The target is a DUF6968 domain-containing protein from Massilia.

Target sequence: MEDDISDVISERRLSLATDDGSIASIIVRIGRPLCVAGPEVYRCHFQFLGFDNNKIRYAEGDDSMQALILALTKIASHLYTSAEFRSMRLTLDGQCNLGFPLFVSDHQSTLFPDPIGLLLI

Starting nanobody, numbered sequentially along the chain: QVQLQESGGGLVQPGGSLRLSCIASGRTFDRFNVGWFRQVPGKERTFVSGIDSVNGNTYYVNSVKGRFTISRDRAKNTVYLQMNSLKPEDTAVYYCAAVYVGLSSSYWGQGTQVTVSS

This is the structural model for those sequences.
Amino acid sequence: MEDDISDVISERRLSLATDDGSIASIIVRIGRPLCVAGPEVYRCHFQFLGFDNNKIRYAEGDDSMQALILALTKIASHLYTSAEFRSMRLTLDGQCNLGFPLFVSDHQSTLFPDPIGLLLI
Amino acid sequence: QVQLQESGGGLVQPGGSLRLSCIASGRTFDRFNVGWFRQVPGKERTFVSGIDSVNGNTYYVNSVKGRFTISRDRAKNTVYLQMNSLKPEDTAVYYCAAVYVGLSSSYWGQGTQVTVSS
Repeated sequence: MEDDISDVISERRLSLATDDGSIASIIVRIGRPLCVAGPEVYRCHFQFLGFDNNKIRYAEGDDSMQALILALTKIASHLYTSAEFRSMRLTLDGQCNLGFPLFVSDHQSTLFPDPIGLLLI
Repeated sequence: QVQLQESGGGLVQPGGSLRLSCIASGRTFDRFNVGWFRQVPGKERTFVSGIDSVNGNTYYVNSVKGRFTISRDRAKNTVYLQMNSLKPEDTAVYYCAAVYVGLSSSYWGQGTQVTVSS
């Protein structure tokens, strides 16, 4: 059994156009932020099933809210800097905008799309 | 807001060539990722080709590699799809799409018909 996030609190299904023209599914999953042993540190795990070899990743924060916010930021960074996204092969329900928030400075704007995407709907 | 308009479609014999254009108005294309998609009646729209706004790398579905070339002319605010060695299976409505991160939807053109028939 591969390692999976034990307490998934949210998912989003993305579509990836493959080289042969078929559509593969990518599932973005995020888990409940949990306090870890040692100093008070919260971890929020996230994972891309069908992408990046299903590797479980995490963000750490001073409380559960910060860990969650940082995990969402890392999800956006991984997806929006990927070759799959930048070549227009990643979609959400037929739309090329994946709907994840992106937090960038003016200095970092050359690596990410327009900062208007930082506005949450 | 960005408005996209495709042009350059038409009827062509097998083995022929067409160049599709996608012209943006309202703002420049410089920071957009742009892609070409095509749709055959009764089927979902499928990816054909894309061009990365940052590094300019291009991507193609295998069925068009070596025959189609996507390119960008920043001075004309236009993205092209050069289609060579056209085959009957390339017959479709071709759409261009552009996206910034964080928008609620992609920008799409209205489509241009390409028909490859002898």

All structures and effects on binding here are a computer model's predictions, not measurements.

## Step 1: V54I + Y59H

These CDR2 substitutions made the nanobody more likely to bind, by the model. Y59 had packed against the target's S87 and R89; histidine kept those contacts and added a hydrogen bond to the target's D19, which also gained a salt bridge from the binder's K65. I54 lost the contact valine had made with the target's R86. The polar links to D19 plausibly explained the gain, though neither substitution was tested alone. Both entered the working design.

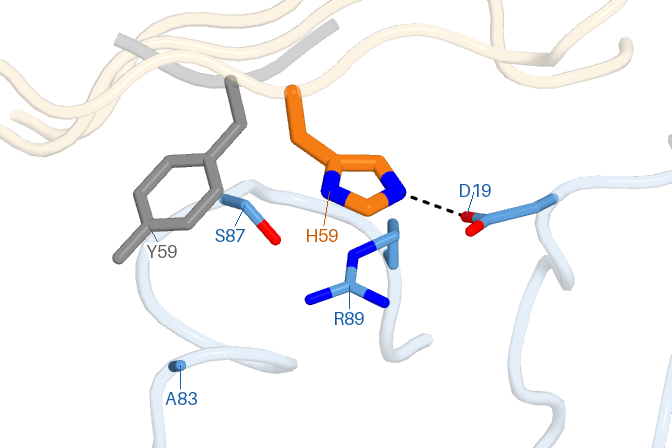
Y59H beside target D19, S87 and R89, with the old side chain gray, the new one orange and target residues blue. Each close-up shows one of several predicted models, with close polar atoms joined by dashes; the text follows the consensus of the predictions, so the two can differ.

## Step 2: L103I + S106Q

This CDR3 pair was inferior to the working design by the score. I103 gained a backbone hydrogen bond to the target's N97. Where S106 had only grazed the surface, the longer glutamine hydrogen-bonded to target Q95 and the backbone of C96 and N97. However, the binder's V101 came away from target Y80 and F85, a loss of hydrophobic packing that may have outweighed the new bonds. The pair was dropped.

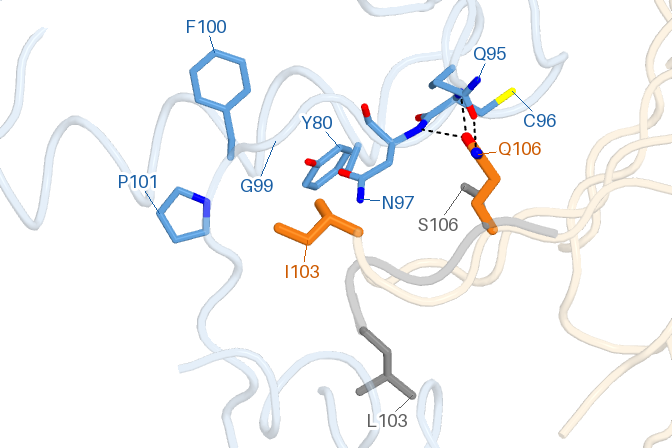
L103I and S106Q near target Y80, Q95, C96 and N97.

## Step 3: T28D + T58A + V99A + S106Q

By the score, this set was superior, and it became the working design. Q106 now hydrogen-bonded to the backbone of target G94 and C96, while A99 still packed on M88 and C96 as valine had. Binder positions 28 and 58 made no lasting contact before or after. In the framework, F37 moved from target C96 to M88, which F47 released. A smaller residue at 99 may have let the loop settle, but no single substitution could be credited.

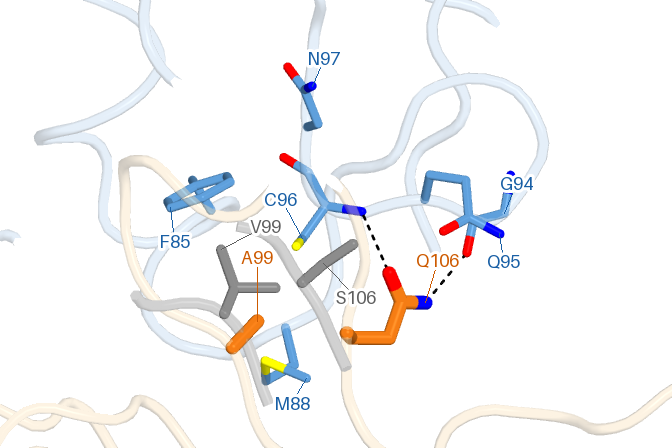
V99A and S106Q with target M88, G94, Q95 and C96.

## Step 4: V101H

V101H left the design about as likely to bind, by the model. In CDR3, valine had packed against the target's Y80 and F85, whereas histidine touched only Y80. This aromatic patch apparently tolerated a more polar ring without rewarding it. V101 stayed.

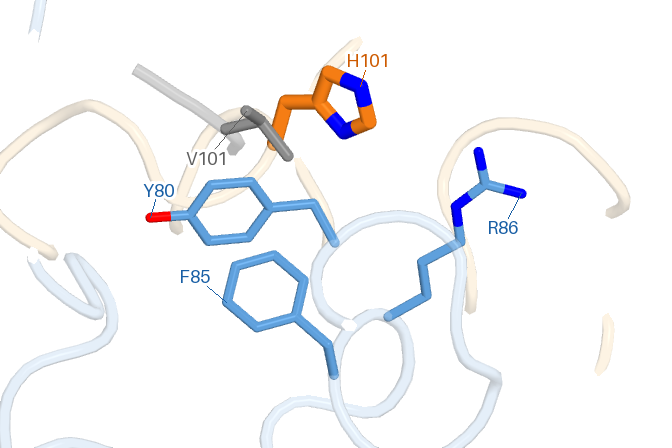
V101H near target Y80 and F85, with the old binder laid onto the new pose.

## Step 5: H59D

The model judged H59D less likely to bind. Histidine had hydrogen-bonded to both D19 and R89 of the target. Aspartate formed a salt bridge with R89 and a hydrogen bond to S87, but brought a negative charge close to D19. The binder also lost K65's salt bridge to D19 and A99's packing on M88. Between an acidic and a basic residue, histidine probably worked because it could pair with both. It was retained.

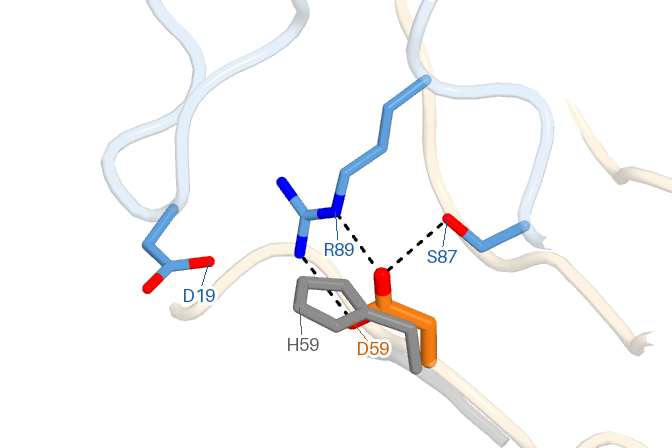
H59D among target D19, S87 and R89.

## Step 6: N33E + D52F

With these substitutions the design was far inferior by the score and was discarded. In CDR1, N33 had packed on the target's R86 and M88, and in CDR2, D52 had lain against R86. The variant could not be placed reliably, so its contacts were unknown. Removing an acid beside arginine, or putting a charge next to methionine, could each have been responsible.

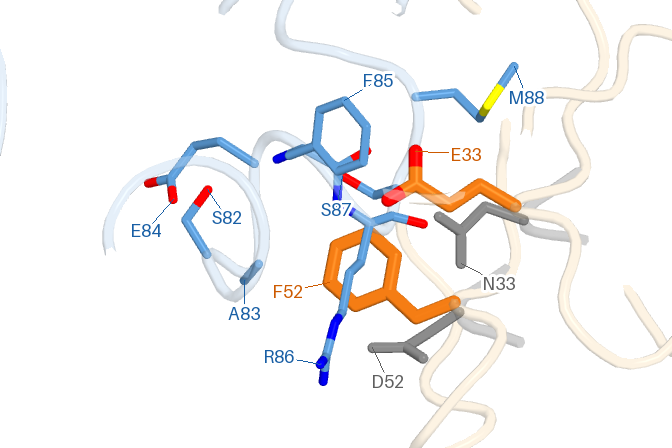
N33E and D52F near target R86 and M88, with the variant laid onto the earlier pose.

## Step 7: R31S + N33G

This CDR1 pair was much less likely to bind, by the model, and was not kept. R31 had hydrogen-bonded to the backbone of target L111 and packed on L111 and F112. Serine offered much less reach, and glycine removed the side chain that had rested on R86 and M88. No dependable pose emerged. Both variants altering N33 had fared badly, though each carried a second substitution.

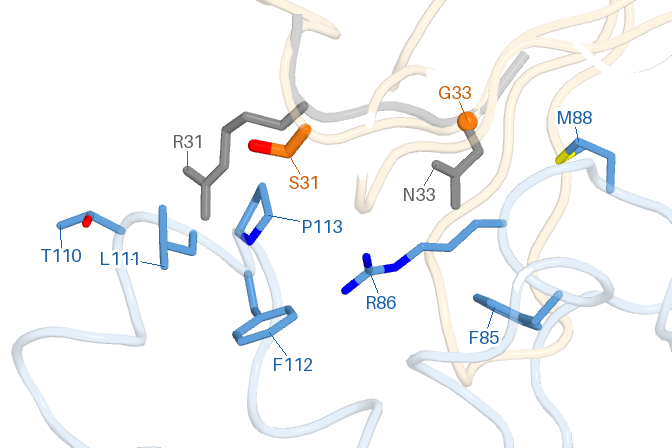
R31S and N33G near target R86, M88, L111 and F112, with the variant laid onto the earlier pose.

## Step 8: N55G

N55G proved superior by the score and joined the working design. Neither asparagine nor glycine at this CDR2 position kept any contact with the target. Elsewhere, the binder's S105 gained a hydrogen bond to target Q95, and V101 lost its packing on F85. Glycine may have eased a turn in the loop, but the local contacts did not explain the gain.

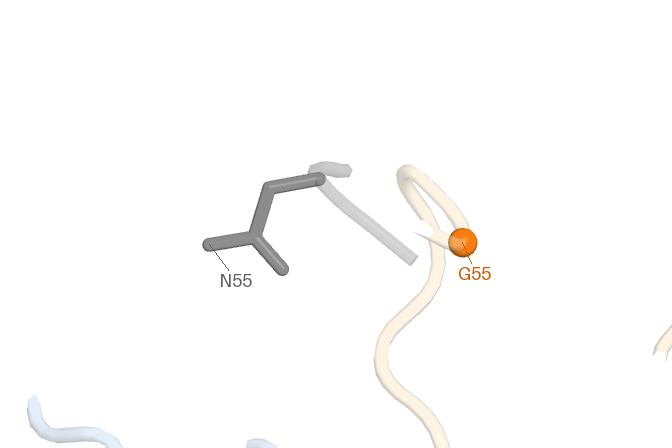
N55G, with the old binder laid onto the new pose and no target residue close enough to draw.

## Step 9: G35R + H59Q + V101L + L103I

Together these made binding far less likely, by the model, and none was carried forward. G35 had just brushed the target's M88, H59 had linked D19 and R89, V101 had packed on target Y80, L102 and F112, and L103 had rested on C96. The variant's placement was too uncertain to read. A long, charged arginine beside M88 was a plausible culprit, but the other substitutions could have contributed.

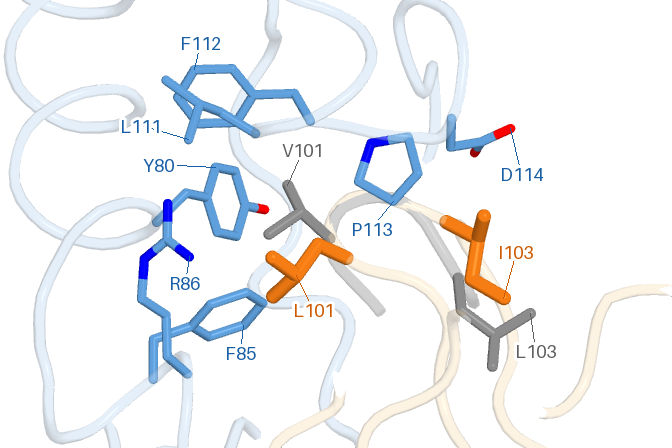
V101L and L103I with target Y80, F85, F112 and P113.

## Step 10: G102L

On its own, G102L was greatly inferior by the score. The binder's glycine, in CDR3, had lightly touched the target's L102 and G117. The new leucine packed on target F112, but V101 lost its contact with target L102, and the hydrogen bond from S105 to target Q95 disappeared. The loop probably needed glycine's small size or backbone freedom to seat its neighbors, so G102 remained.

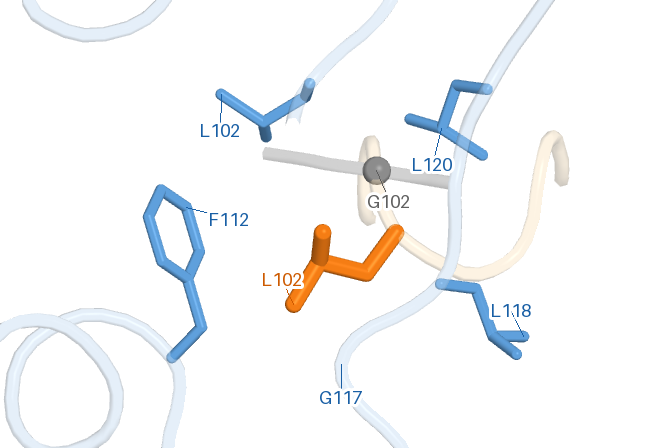
G102L in the binder, beside the target's L102, F112 and G117.

## Step 11: A99V + Y100F

The model rated this CDR3 pair much less likely to bind. V99 touched the same target residues as alanine, M88 and C96. Y100 had hydrogen-bonded to the target's D114; phenylalanine, lacking the hydroxyl, packed on F112 and P113 instead. Again V101 left target L102 and S105 left Q95. Either the lost polar anchor or the extra bulk at 99 may have displaced the loop. Both substitutions were rejected.

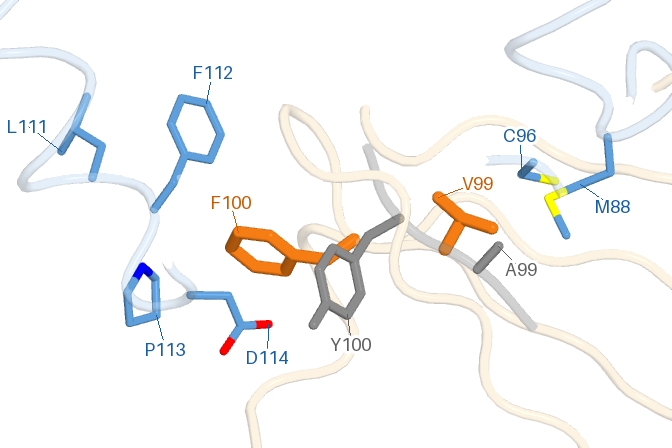
A99V and Y100F with target M88, C96, F112, P113 and D114.

## Step 12: G50E

G50E came out far inferior by the score. This CDR2 glycine had made only glancing contact with the target's S87, and with glutamate the model found no convincing pose. There was probably too little room for a large, charged side chain, even with target R86 and R89 nearby. Glycine was kept.

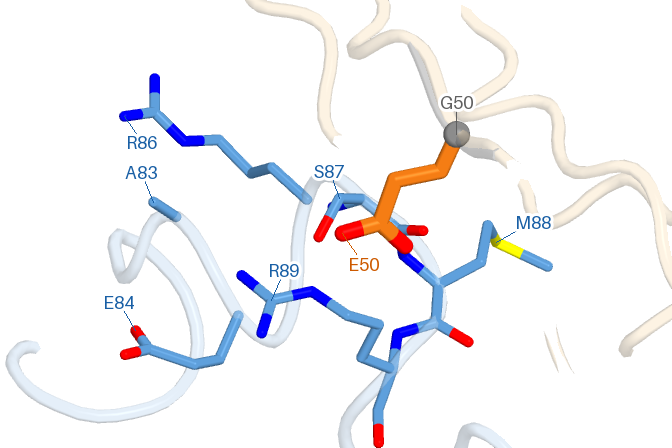
G50E near target R86, S87 and R89, with the variant laid onto the earlier pose.

## Step 13: S104Q + Q106E

These CDR3 substitutions left the design far less likely to bind, by the model. S104 had skimmed target Q95, C96, N97 and L120, while glutamine packed on N97. E106 hydrogen-bonded to the backbone of target C96 and N97, where Q106 had bonded to G94 and C96, and the binder's S105 lost Q95. The loop seemed to have slid along this stretch, although the contacts hardly accounted for so large a decline. The working design stood.

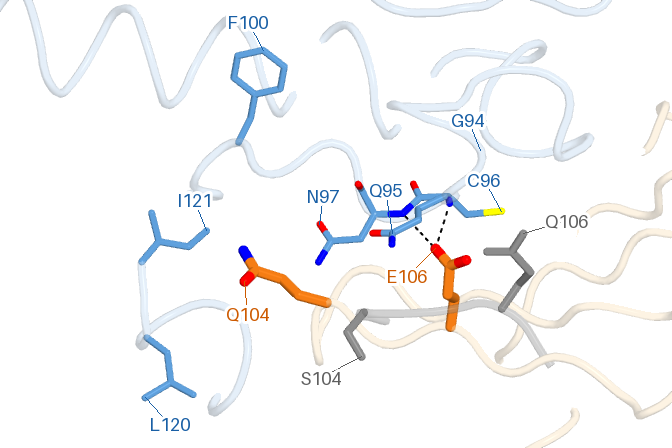
S104Q and Q106E along target G94, Q95, C96 and N97.

## Step 14: V34I + G35V + G50N + D52E

By the score, this CDR1 and CDR2 set was far inferior, and it was set aside. I34 lost valine's faint contact with target M88, but V35 packed on S87 and M88, N50 packed on S87, and E52 formed a salt bridge with R86. The whole pose shifted: the binder's A97, Q106 and W108 met M88, while N33 left M88, F47 left A17 and A99 left C96. Filling both glycine positions may have pushed the nanobody off its seat despite the new contacts.

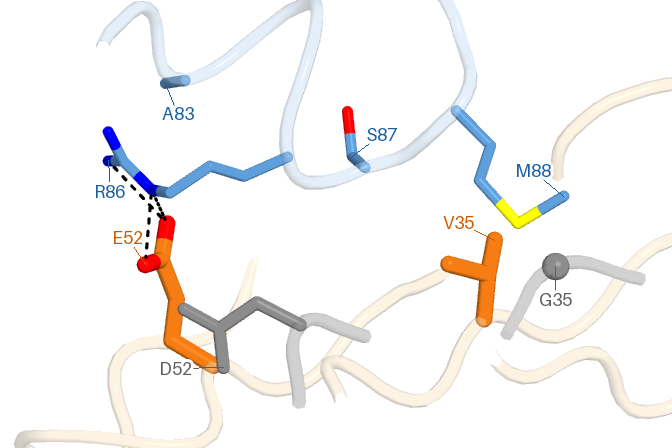
G35V and D52E with target R86, S87 and M88.

## Step 15: R31K + H59Y + G102L + L103T

This combination was much less likely to bind, by the model, and was not adopted. K31 lost arginine's by then marginal contact with target P113. Y59 packed on S87 and R89 without histidine's hydrogen bonds. The binder's L102 again met target F112, and T103 touched P113 where leucine had touched C96. The losses of step 10 recurred, along with Q106's bond to target G94. G102L had been very costly alone and could have explained much of this.

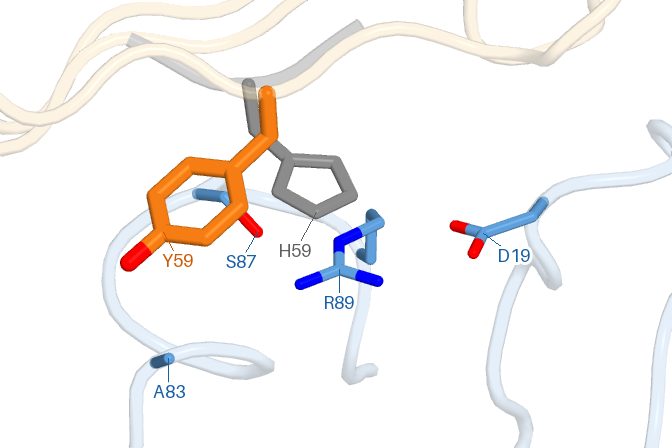
H59Y beside target D19, S87 and R89.

## Step 16: Y100K

Y100K was roughly level with the working design by the score. Lysine replaced tyrosine's hydrogen bond and packing at the target's D114 with a salt bridge. Read alongside step 11, this suggested that a polar partner for D114 mattered more than an aromatic ring. Y100 stayed.

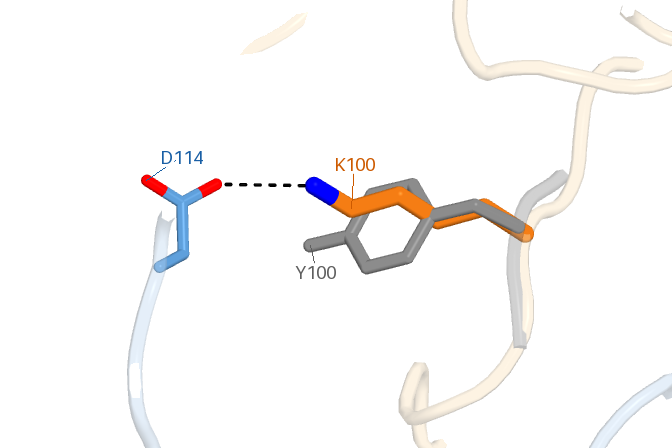
Y100K beside target D114.

## What the predictions favored

The best design was the working design from step 8, carrying T28D + V54I + N55G + T58A + Y59H + V99A + S106Q. It was far superior to the starting nanobody by the score, and its interface was predicted with confidence.

Final sequence: QVQLQESGGGLVQPGGSLRLSCIASGRDFDRFNVGWFRQVPGKERTFVSGIDSIGGNAHYVNSVKGRFTISRDRAKNTVYLQMNSLKPEDTAVYYCAAAYVGLSSQYWGQGTQVTVSS

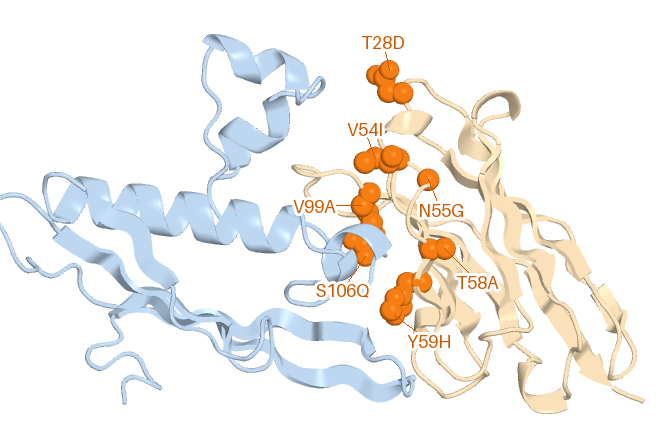
The final complex, with the target pale blue, the binder pale orange and the side chains that differ from the start as orange spheres.

The predictions favored polar partners for the target's acidic residues. Target D19 was held by the binder's H59, N62 and K65, with histidine also reaching R89; an acid at 59 was disfavored. Target D114 accepted either tyrosine or lysine at binder position 100.

Between these sites, the favored designs packed N33 and D52 against target R86, F47 against A17 and R89, and F37 and a small A99 against M88. In CDR3, V101 met target Y80, L102 and F112, though histidine had been tolerated there. L103 covered target C96, while the neutral, polar S105 and Q106 hydrogen-bonded along G94 to C96.

Above all, the predictions favored leaving tight places unfilled. Leucine at binder position 102 and glutamate at 50 were each very costly alone, and larger residues at 35 or replacements of N33 appeared only in much poorer combinations. Extra contacts were no guide to predicted binding when they came with a displaced CDR3 or a shifted pose.